# Shaping a nanobody interface with an EVE domain

The target is an EVE domain-containing protein from Alphaproteobacteria.

Target sequence: MAFWLVKSEPEAFSWAQQLDHGVEPWTGVRNYQARNNLSAMKNGDLALFYHSVSEKRIVGVVEVVREAYPDPTAEDPRWVCVDVKAMGAFAHPVSLADIKADPALAEMALLKQSRLSVAPVTETEFRHLTQIGGWTRP

Starting nanobody, numbered sequentially along the chain: EVQLVESGGGVVQPGGSLRLSCAASGFTFSSHVMAWYRQAAGIERELIASILRYGVAAYVDSVKGRFTISRDNSENTMYLQMNSLRAEDTGLYYCARLAQRDLVVEYWGQGTLVTVSS

Folding the sequences together gives this model.
Amino acid sequence: MAFWLVKSEPEAFSWAQQLDHGVEPWTGVRNYQARNNLSAMKNGDLALFYHSVSEKRIVGVVEVVREAYPDPTAEDPRWVCVDVKAMGAFAHPVSLADIKADPALAEMALLKQSRLSVAPVTETEFRHLTQIGGWTRP
Amino acid sequence: EVQLVESGGGVVQPGGSLRLSCAASGFTFSSHVMAWYRQAAGIERELIASILRYGVAAYVDSVKGRFTISRDNSENTMYLQMNSLRAEDTGLYYCARLAQRDLVVEYWGQGTLVTVSS
């Protein structure tokens, strides 16, 4: 099982919309590193849902339920998406400021590659963040 | 084939108004972020307004309060209402389709000319 972080502007696609939809294709990725990360995802992998830009905080967890396939919003088949399912909100969203202040999270890809919209997260980082955020698997 | 076709450009006096349209075809319009860019002579194209799938709009400071971007997903059309036009608004106006999560311009229209003459 691998762990990831996916970024979404809340005004474009929010956690509330993810909950309402249940399962959502994660489309619109056009960065090669982010695309390669999507291609590496396996069913059952977990991803932190990060509200970017205006909020800058982790708000929930999604599960990969369909491995990479051609992104239907792209004409070029090199671009892929995965399907993700809402797996519960953080009881206490974890802000970027909190992450920057935490030495246990200093090496997170979120901090090191701020423009990467789909990033790997280590198991240690994931467990630490879910403990802080008060998330348990439903 | 993805096509973006702008229309509505023309010559107006300062303080005037124009409404631009962008007719989109060859893709699922409602699934994409759309934007207007403009290009003045000797300058690179600049983003002036964008509109997300669900209608949330953003503007650069130089047009905020004067320009309104909108979309009609049932007609596959994006609009730019331009009010209180100024000479510095003169240029080619391009419709663009952006990728949602990385905001890369995927396709450009051909442009429509707006001239604000004093």

Every structure and binding effect described here is a computational prediction, not a measurement.

## CDR3 and the target loop around Gly28

Following Arg101Tyr in the binder's CDR3, the complex shows greatly impaired predicted binding. Arg101 lies against target Trp26 and Val29 and hydrogen-bonds to the backbone of Thr27 and Gly28. The mutant cannot be placed reliably on the target, perhaps because a rigid ring cannot follow this loop as flexible arginine does. The starting design remains the running best.

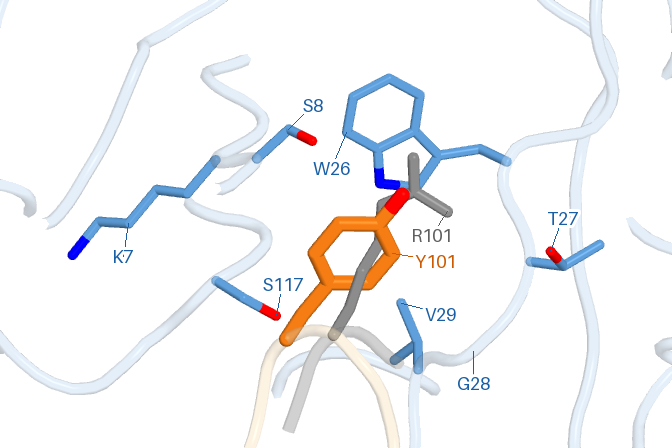
Arg101Tyr beside target Trp26 to Val29, with the old side chain gray, the new one orange and target residues blue. Each close-up shows one of several predicted models, with close polar atoms joined by dashes; a bond that most other predictions lack is treated as absent in the text.

With Arg101Thr at the same position, predicted binding improves. Threonine keeps a hydrogen bond to the target's Thr27 backbone and rests against Gly28 and Val29. Elsewhere, binder Ala99 gains contact with target Gly28 and binder Leu103 with target Glu9, while binder Asp102 stops packing against target Arg30. A small polar side chain may let the two loops settle together more easily. Thr101 is carried forward.

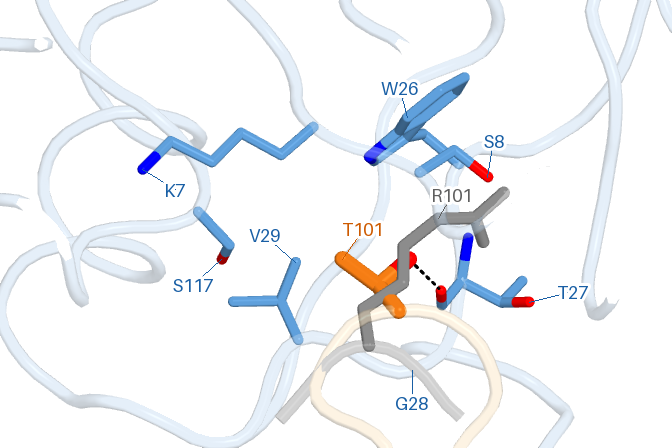
Arg101Thr beside target Trp26, Thr27, Gly28 and Val29.

## The surroundings of target Arg30

Calculations indicate that Ala99Leu with Tyr107Asn, both in CDR3, strongly disfavors complex formation. In the running best, Ala99 fits against target Gly28 and Arg30, and Tyr107 hydrogen-bonds to target Glu75. Leucine may crowd the first site and asparagine may fall short of the second, but the mutant gives no dependable structure in which to check. Neither replacement is kept.

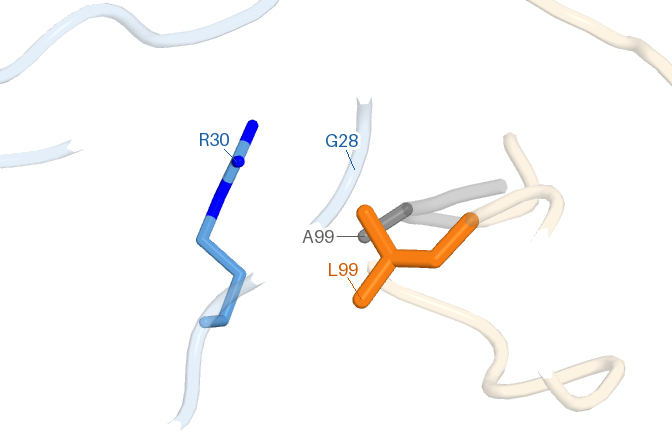
Ala99Leu beside target Gly28 and Arg30.

The modelled interaction of the mutant combining Tyr54Ser in CDR2 with Val104Glu and Glu106Asp in CDR3 loses much strength against the running best. Before the change, Tyr54 leans on the target's helical Gln17 and His21, Val104 touches target Arg30, and Glu106 forms a salt bridge with that arginine. The mutant's position is uncertain, and it is set aside. Extra negative charge near an arginine is evidently no guarantee of a gain when packing and reach change too.

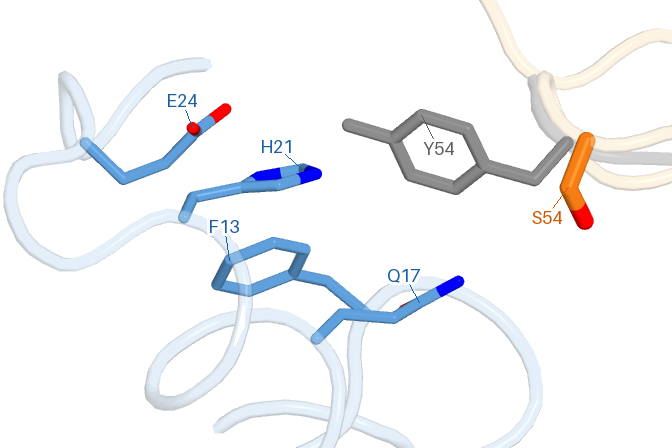
Tyr54Ser, laid onto the earlier design's pose, near target Phe13, Gln17, His21 and Glu24.

For predicted binding to the target, the CDR3 pair Leu103Met and Glu106Leu is highly detrimental. Leu103 normally touches target Glu9, and Glu106 pairs with target Arg30. No convincing complex emerges, and the pair is dropped. Leucine cannot form a salt bridge, which offers a plausible explanation, although the methionine may contribute.

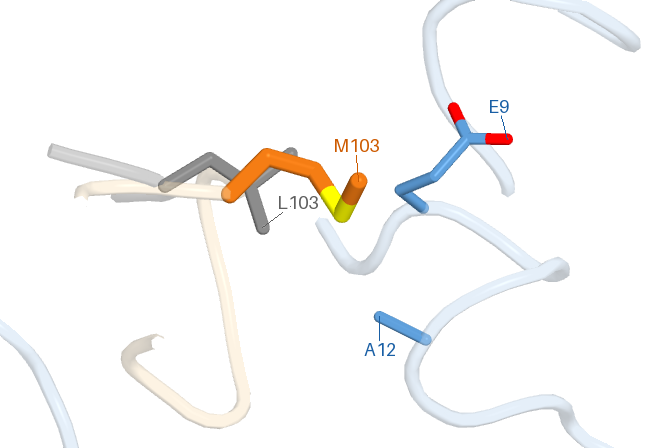
Leu103Met beside target Glu9 and Ala12.

## The target surface from Glu9 to Gln17

Following Leu52Thr in CDR2, the complex shows improved predicted binding. Leucine touches target Glu11 and Ala12, whereas the smaller threonine touches only Ala12. Its neighbours gain, however: binder Tyr54 now meets target Phe13 and hydrogen-bonds to Glu24, and binder Ala58 reaches target Glu11. Removing bulk seems to let CDR2 seat more closely. Thr52 joins Thr101 in the running best.

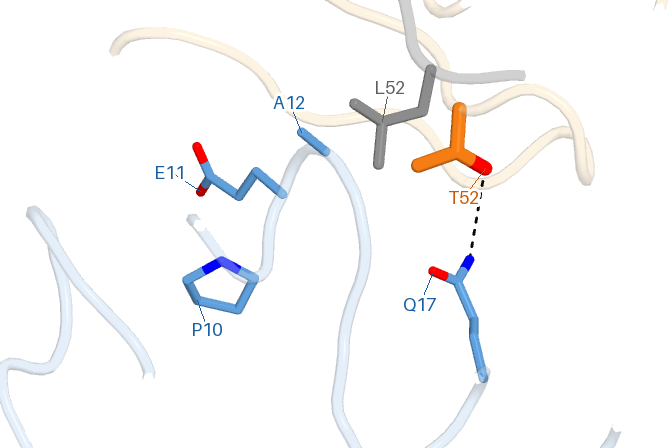
Leu52Thr beside target Glu11, Ala12 and Gln17.

With Leu103Ile in CDR3, predicted binding suffers severely. Both isomers lie against target Glu9, but binder Tyr54 loses its contact with target Phe13. Isoleucine branches closer to the backbone and might shift the loop, though the contacts hardly explain so large an effect. Leu103 stays.

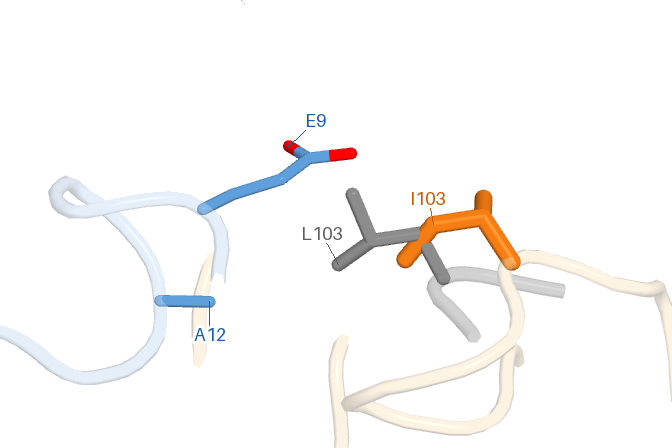
Leu103Ile beside target Glu9 and Ala12.

Calculations indicate that Val33Thr in CDR1 with Ala99Tyr in CDR3 strongly disfavors the complex. Val33 only grazes target Ala12, while Ala99 sits against target Gly28 and Arg30. The mutant has no well-defined placement and is discarded. Both larger residues tried at position 99 accompany heavy losses, suggesting limited room, although neither is tested alone.

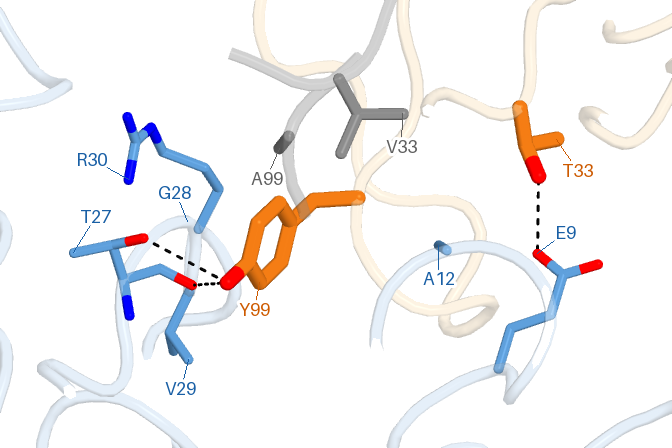
Ala99Tyr and Val33Thr with target Ala12, Gly28 and Arg30.

The modelled interaction of the CDR2 mutant Val56Thr keeps roughly the strength of the running best. Valine merely brushes target Gln17, and the similarly sized threonine hydrogen-bonds to it. The new bond may only repay the cost of taking both polar groups away from water. Val56 is retained.

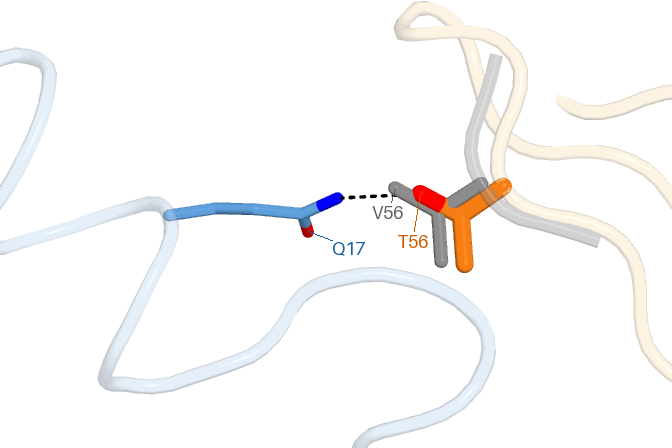
Val56Thr beside target Gln17.

## Charged residues in CDR3

For predicted binding, Asp102Ser is highly detrimental. Asp102 touches target Val29 and hydrogen-bonds to Ser117 and to the backbone of Gly28, Arg30 and Asn31. A carboxylate can accept several hydrogen bonds at once, an arrangement that serine's single hydroxyl probably cannot reproduce. The mutant finds no reliable orientation, and Asp102 stays.

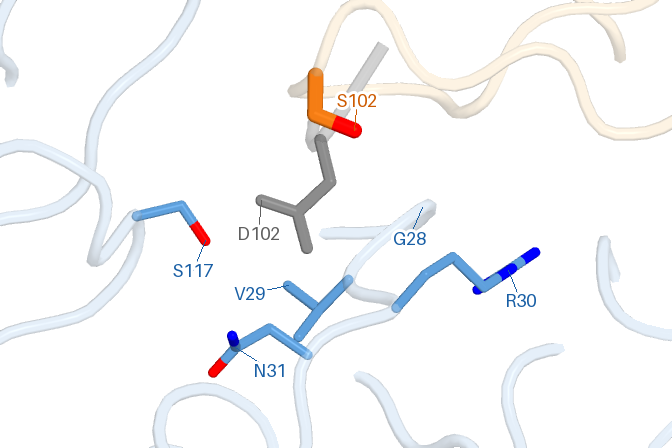
Asp102Ser, laid onto the earlier design's pose, beside target Gly28 to Asn31 and Ser117.

Following Arg97His, the complex shows greatly impaired predicted binding. Arg97 forms a salt bridge with target Glu75 and a hydrogen bond to the backbone of target Thr73. Histidine is shorter and mostly uncharged at neutral pH, so it probably cannot do both jobs. The mutant's docking is uncertain, and arginine is kept.

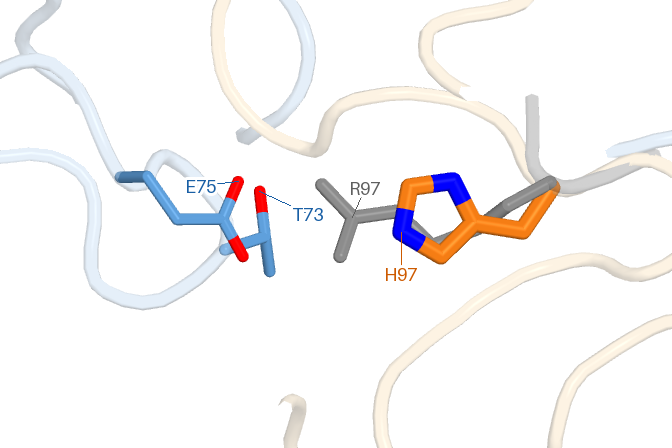
Arg97His, laid onto the earlier design's pose, beside target Thr73 and Glu75.

## Across the three CDRs

With Val33Leu in CDR1 and Tyr54Thr in CDR2, predicted binding improves. The longer leucine turns a glancing contact with target Ala12 into proper packing. Thr54, however, only skims target Gln17, giving up tyrosine's packing against Phe13, Gln17 and His21 and its hydrogen bond to Glu24. Leucine may outweigh that loss, but the contacts do not clearly account for the gain, and neither replacement is isolated. Both are carried forward.

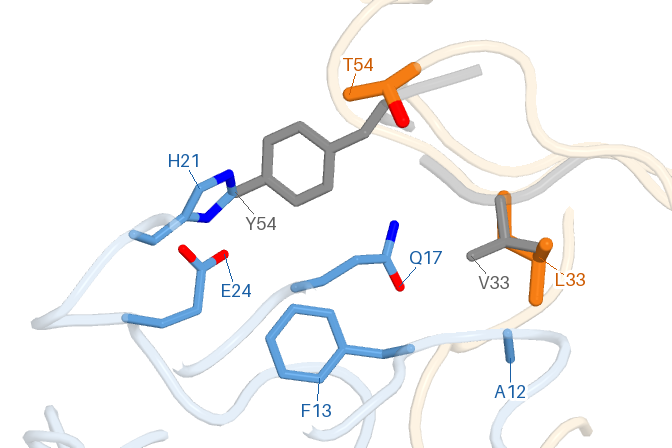
Tyr54Thr and Val33Leu with target Ala12, Phe13, Gln17, His21 and Glu24.

Calculations indicate that Leu103Trp, Glu106Met and Tyr107Phe, all in CDR3, together strongly disfavor complex formation. The original residues meet target Glu9, Arg30 and Glu75, respectively. Tryptophan adds bulk, methionine lacks the charge for the salt bridge, and phenylalanine lacks tyrosine's hydrogen-bonding hydroxyl. Any of these could explain why no trustworthy complex appears, and none is kept.

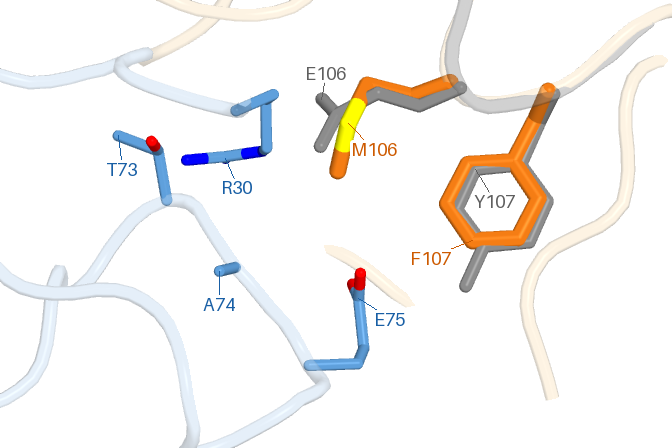
Glu106Met and Tyr107Phe, laid onto the earlier design's pose, near target Arg30 and Glu75.

The modelled interaction of the mutant with Arg53His in CDR2 and Gln100Asn and Glu106Lys in CDR3 is far weaker than that of the running best. Binder Arg53 and Glu106 form salt bridges with target Glu24 and Arg30, respectively, and Gln100 rests on target Phe13. The mutant cannot be positioned with confidence. Both bridges are probably lost, and lysine may repel Arg30. The running best is unchanged.

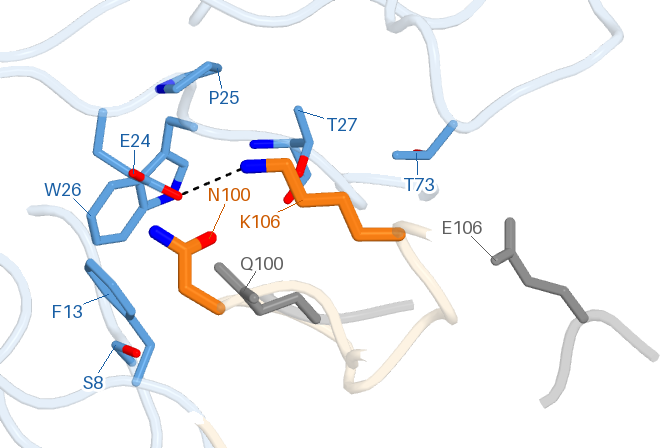
Gln100Asn and Glu106Lys with target Phe13, Glu24, Trp26 and Thr73.

For predicted binding, the CDR3 combination of Gln100Val, Asp102Met and Leu103Lys is highly detrimental. It alters the residues that touch target Phe13 and Glu9 and removes the carboxylate beside target Arg30, Asn31 and Ser117. No clear binding mode results, and the mutant is dropped. Given Asp102Ser, losing the aspartate may be explanation enough.

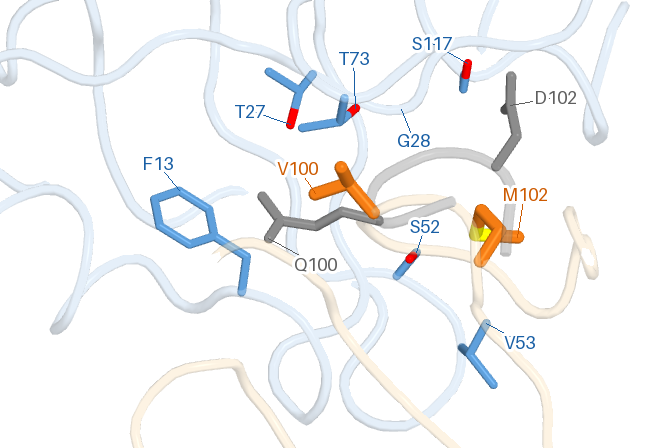
Asp102Met and Gln100Val, laid onto the earlier design's pose, with target Phe13, Gly28 and Ser117.

Following Phe27Leu in CDR1 and Tyr107Gln in CDR3, the complex shows greatly impaired predicted binding. Binder Phe27 lightly touches target Glu75, while Tyr107 both lies against that glutamate and hydrogen-bonds to it. Neither new side chain holds a consistent contact with the target, suggesting that a polar group alone cannot stand in for tyrosine here. Both aromatic residues stay.

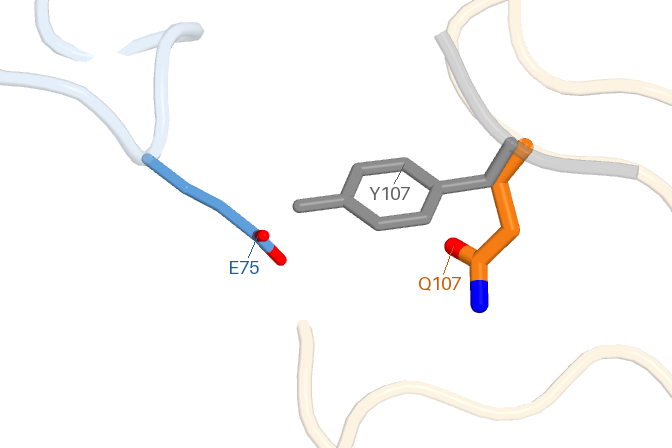
Tyr107Gln beside target Glu75.

When Leu103Ile is made again, now alongside Leu33 and Thr54, predicted binding suffers. Contact with target Glu9 persists, and binder Asp102 gains packing against target Arg30. However, the binder's framework Val2 leaves target Glu75, and Thr101 loses a hydrogen bond to target Trp26. The altered branching appears to act indirectly, through other residues. Leucine is again retained.

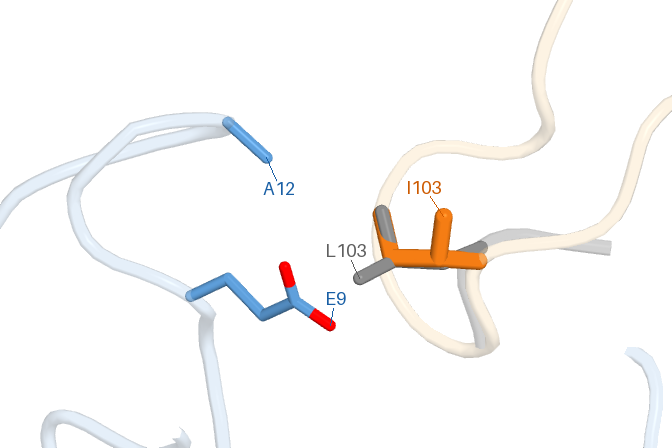
Leu103Ile with target Glu9 and Ala12.

Calculations indicate that Thr52Asn, Thr54Tyr and Val56Thr, all in CDR2, together strongly favor complex formation. Asn52 keeps the contact with target Ala12 and adds hydrogen bonds to its backbone and to Gln17. Tyr54 regains target Phe13, Gln17, His21 and Glu24, Thr56 hydrogen-bonds to Gln17, and binder Arg53 now touches Phe13. Binder His32 loses its hydrogen bond to the target's Thr73 backbone, and Leu103 leaves target Glu9.

Val56Thr alone made little difference earlier, so the benefit may come from the other replacements or from a shared polar network around target Gln17. All three are kept.

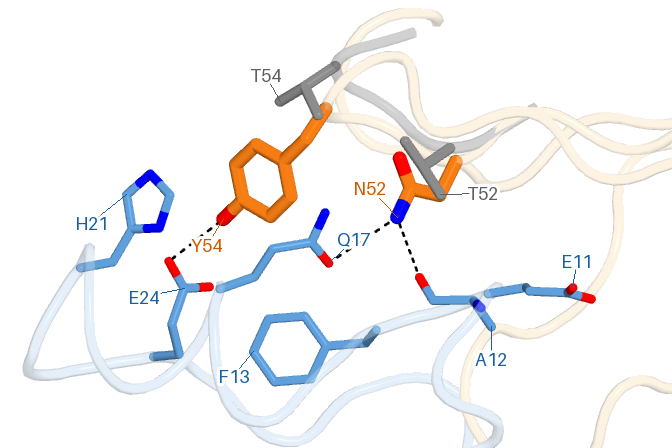
Thr52Asn and Thr54Tyr with target Ala12, Phe13, Gln17, His21 and Glu24.

## The whole interface

This last mutant is the best overall and is predicted to bind far better than the starting design. It carries Val33Leu, Leu52Asn, Val56Thr and Arg101Thr, with position 54 back at its original tyrosine.

Final sequence: EVQLVESGGGVVQPGGSLRLSCAASGFTFSSHLMAWYRQAAGIERELIASINRYGTAAYVDSVKGRFTISRDNSENTMYLQMNSLRAEDTGLYYCARLAQTDLVVEYWGQGTLVTVSS

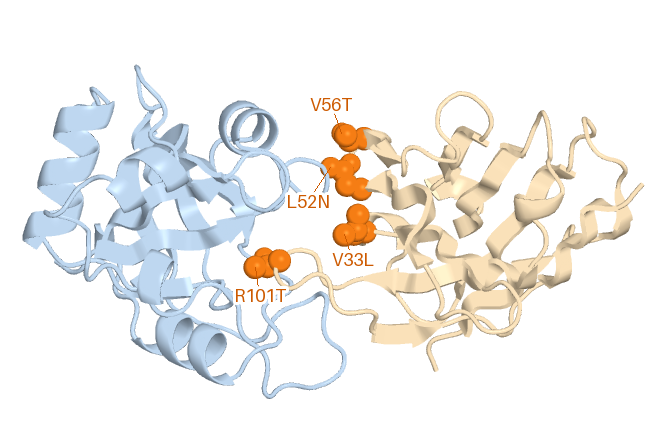
The final complex, with the target pale blue, the binder pale orange and side chains that differ from the start shown as orange spheres.

The predictions favor a binder that serves three regions of this target. Along the target loop from Trp26 to Asn31, they favor a compact, hydrogen-bonding CDR3, with threonine at 101 rather than arginine or tyrosine, aspartate at 102 and probably a small residue at 99. Binder Val104 and Glu106 supply packing and an opposite charge for target Arg30. Every mutant lacking Glu106 fares much worse, although each also carries other replacements.

At target Glu75, the predictions favor a long, positive side chain at binder position 97, apparently supported by the ring and hydroxyl of Tyr107.

Across target Ala12, Phe13, Gln17, His21 and Glu24, the favored combination is Leu33 for packing, Asn52 and Thr56 for hydrogen bonds, Arg53 for a salt bridge and Tyr54 for broad contact, though an improved mutant can lack that tyrosine.

The changes to avoid, as far as the predictions show, are bulky rings against the target's Gly28 loop, loss of charge at binder positions 97, 102 or 106, and even the conservative exchange of leucine for isoleucine at 103.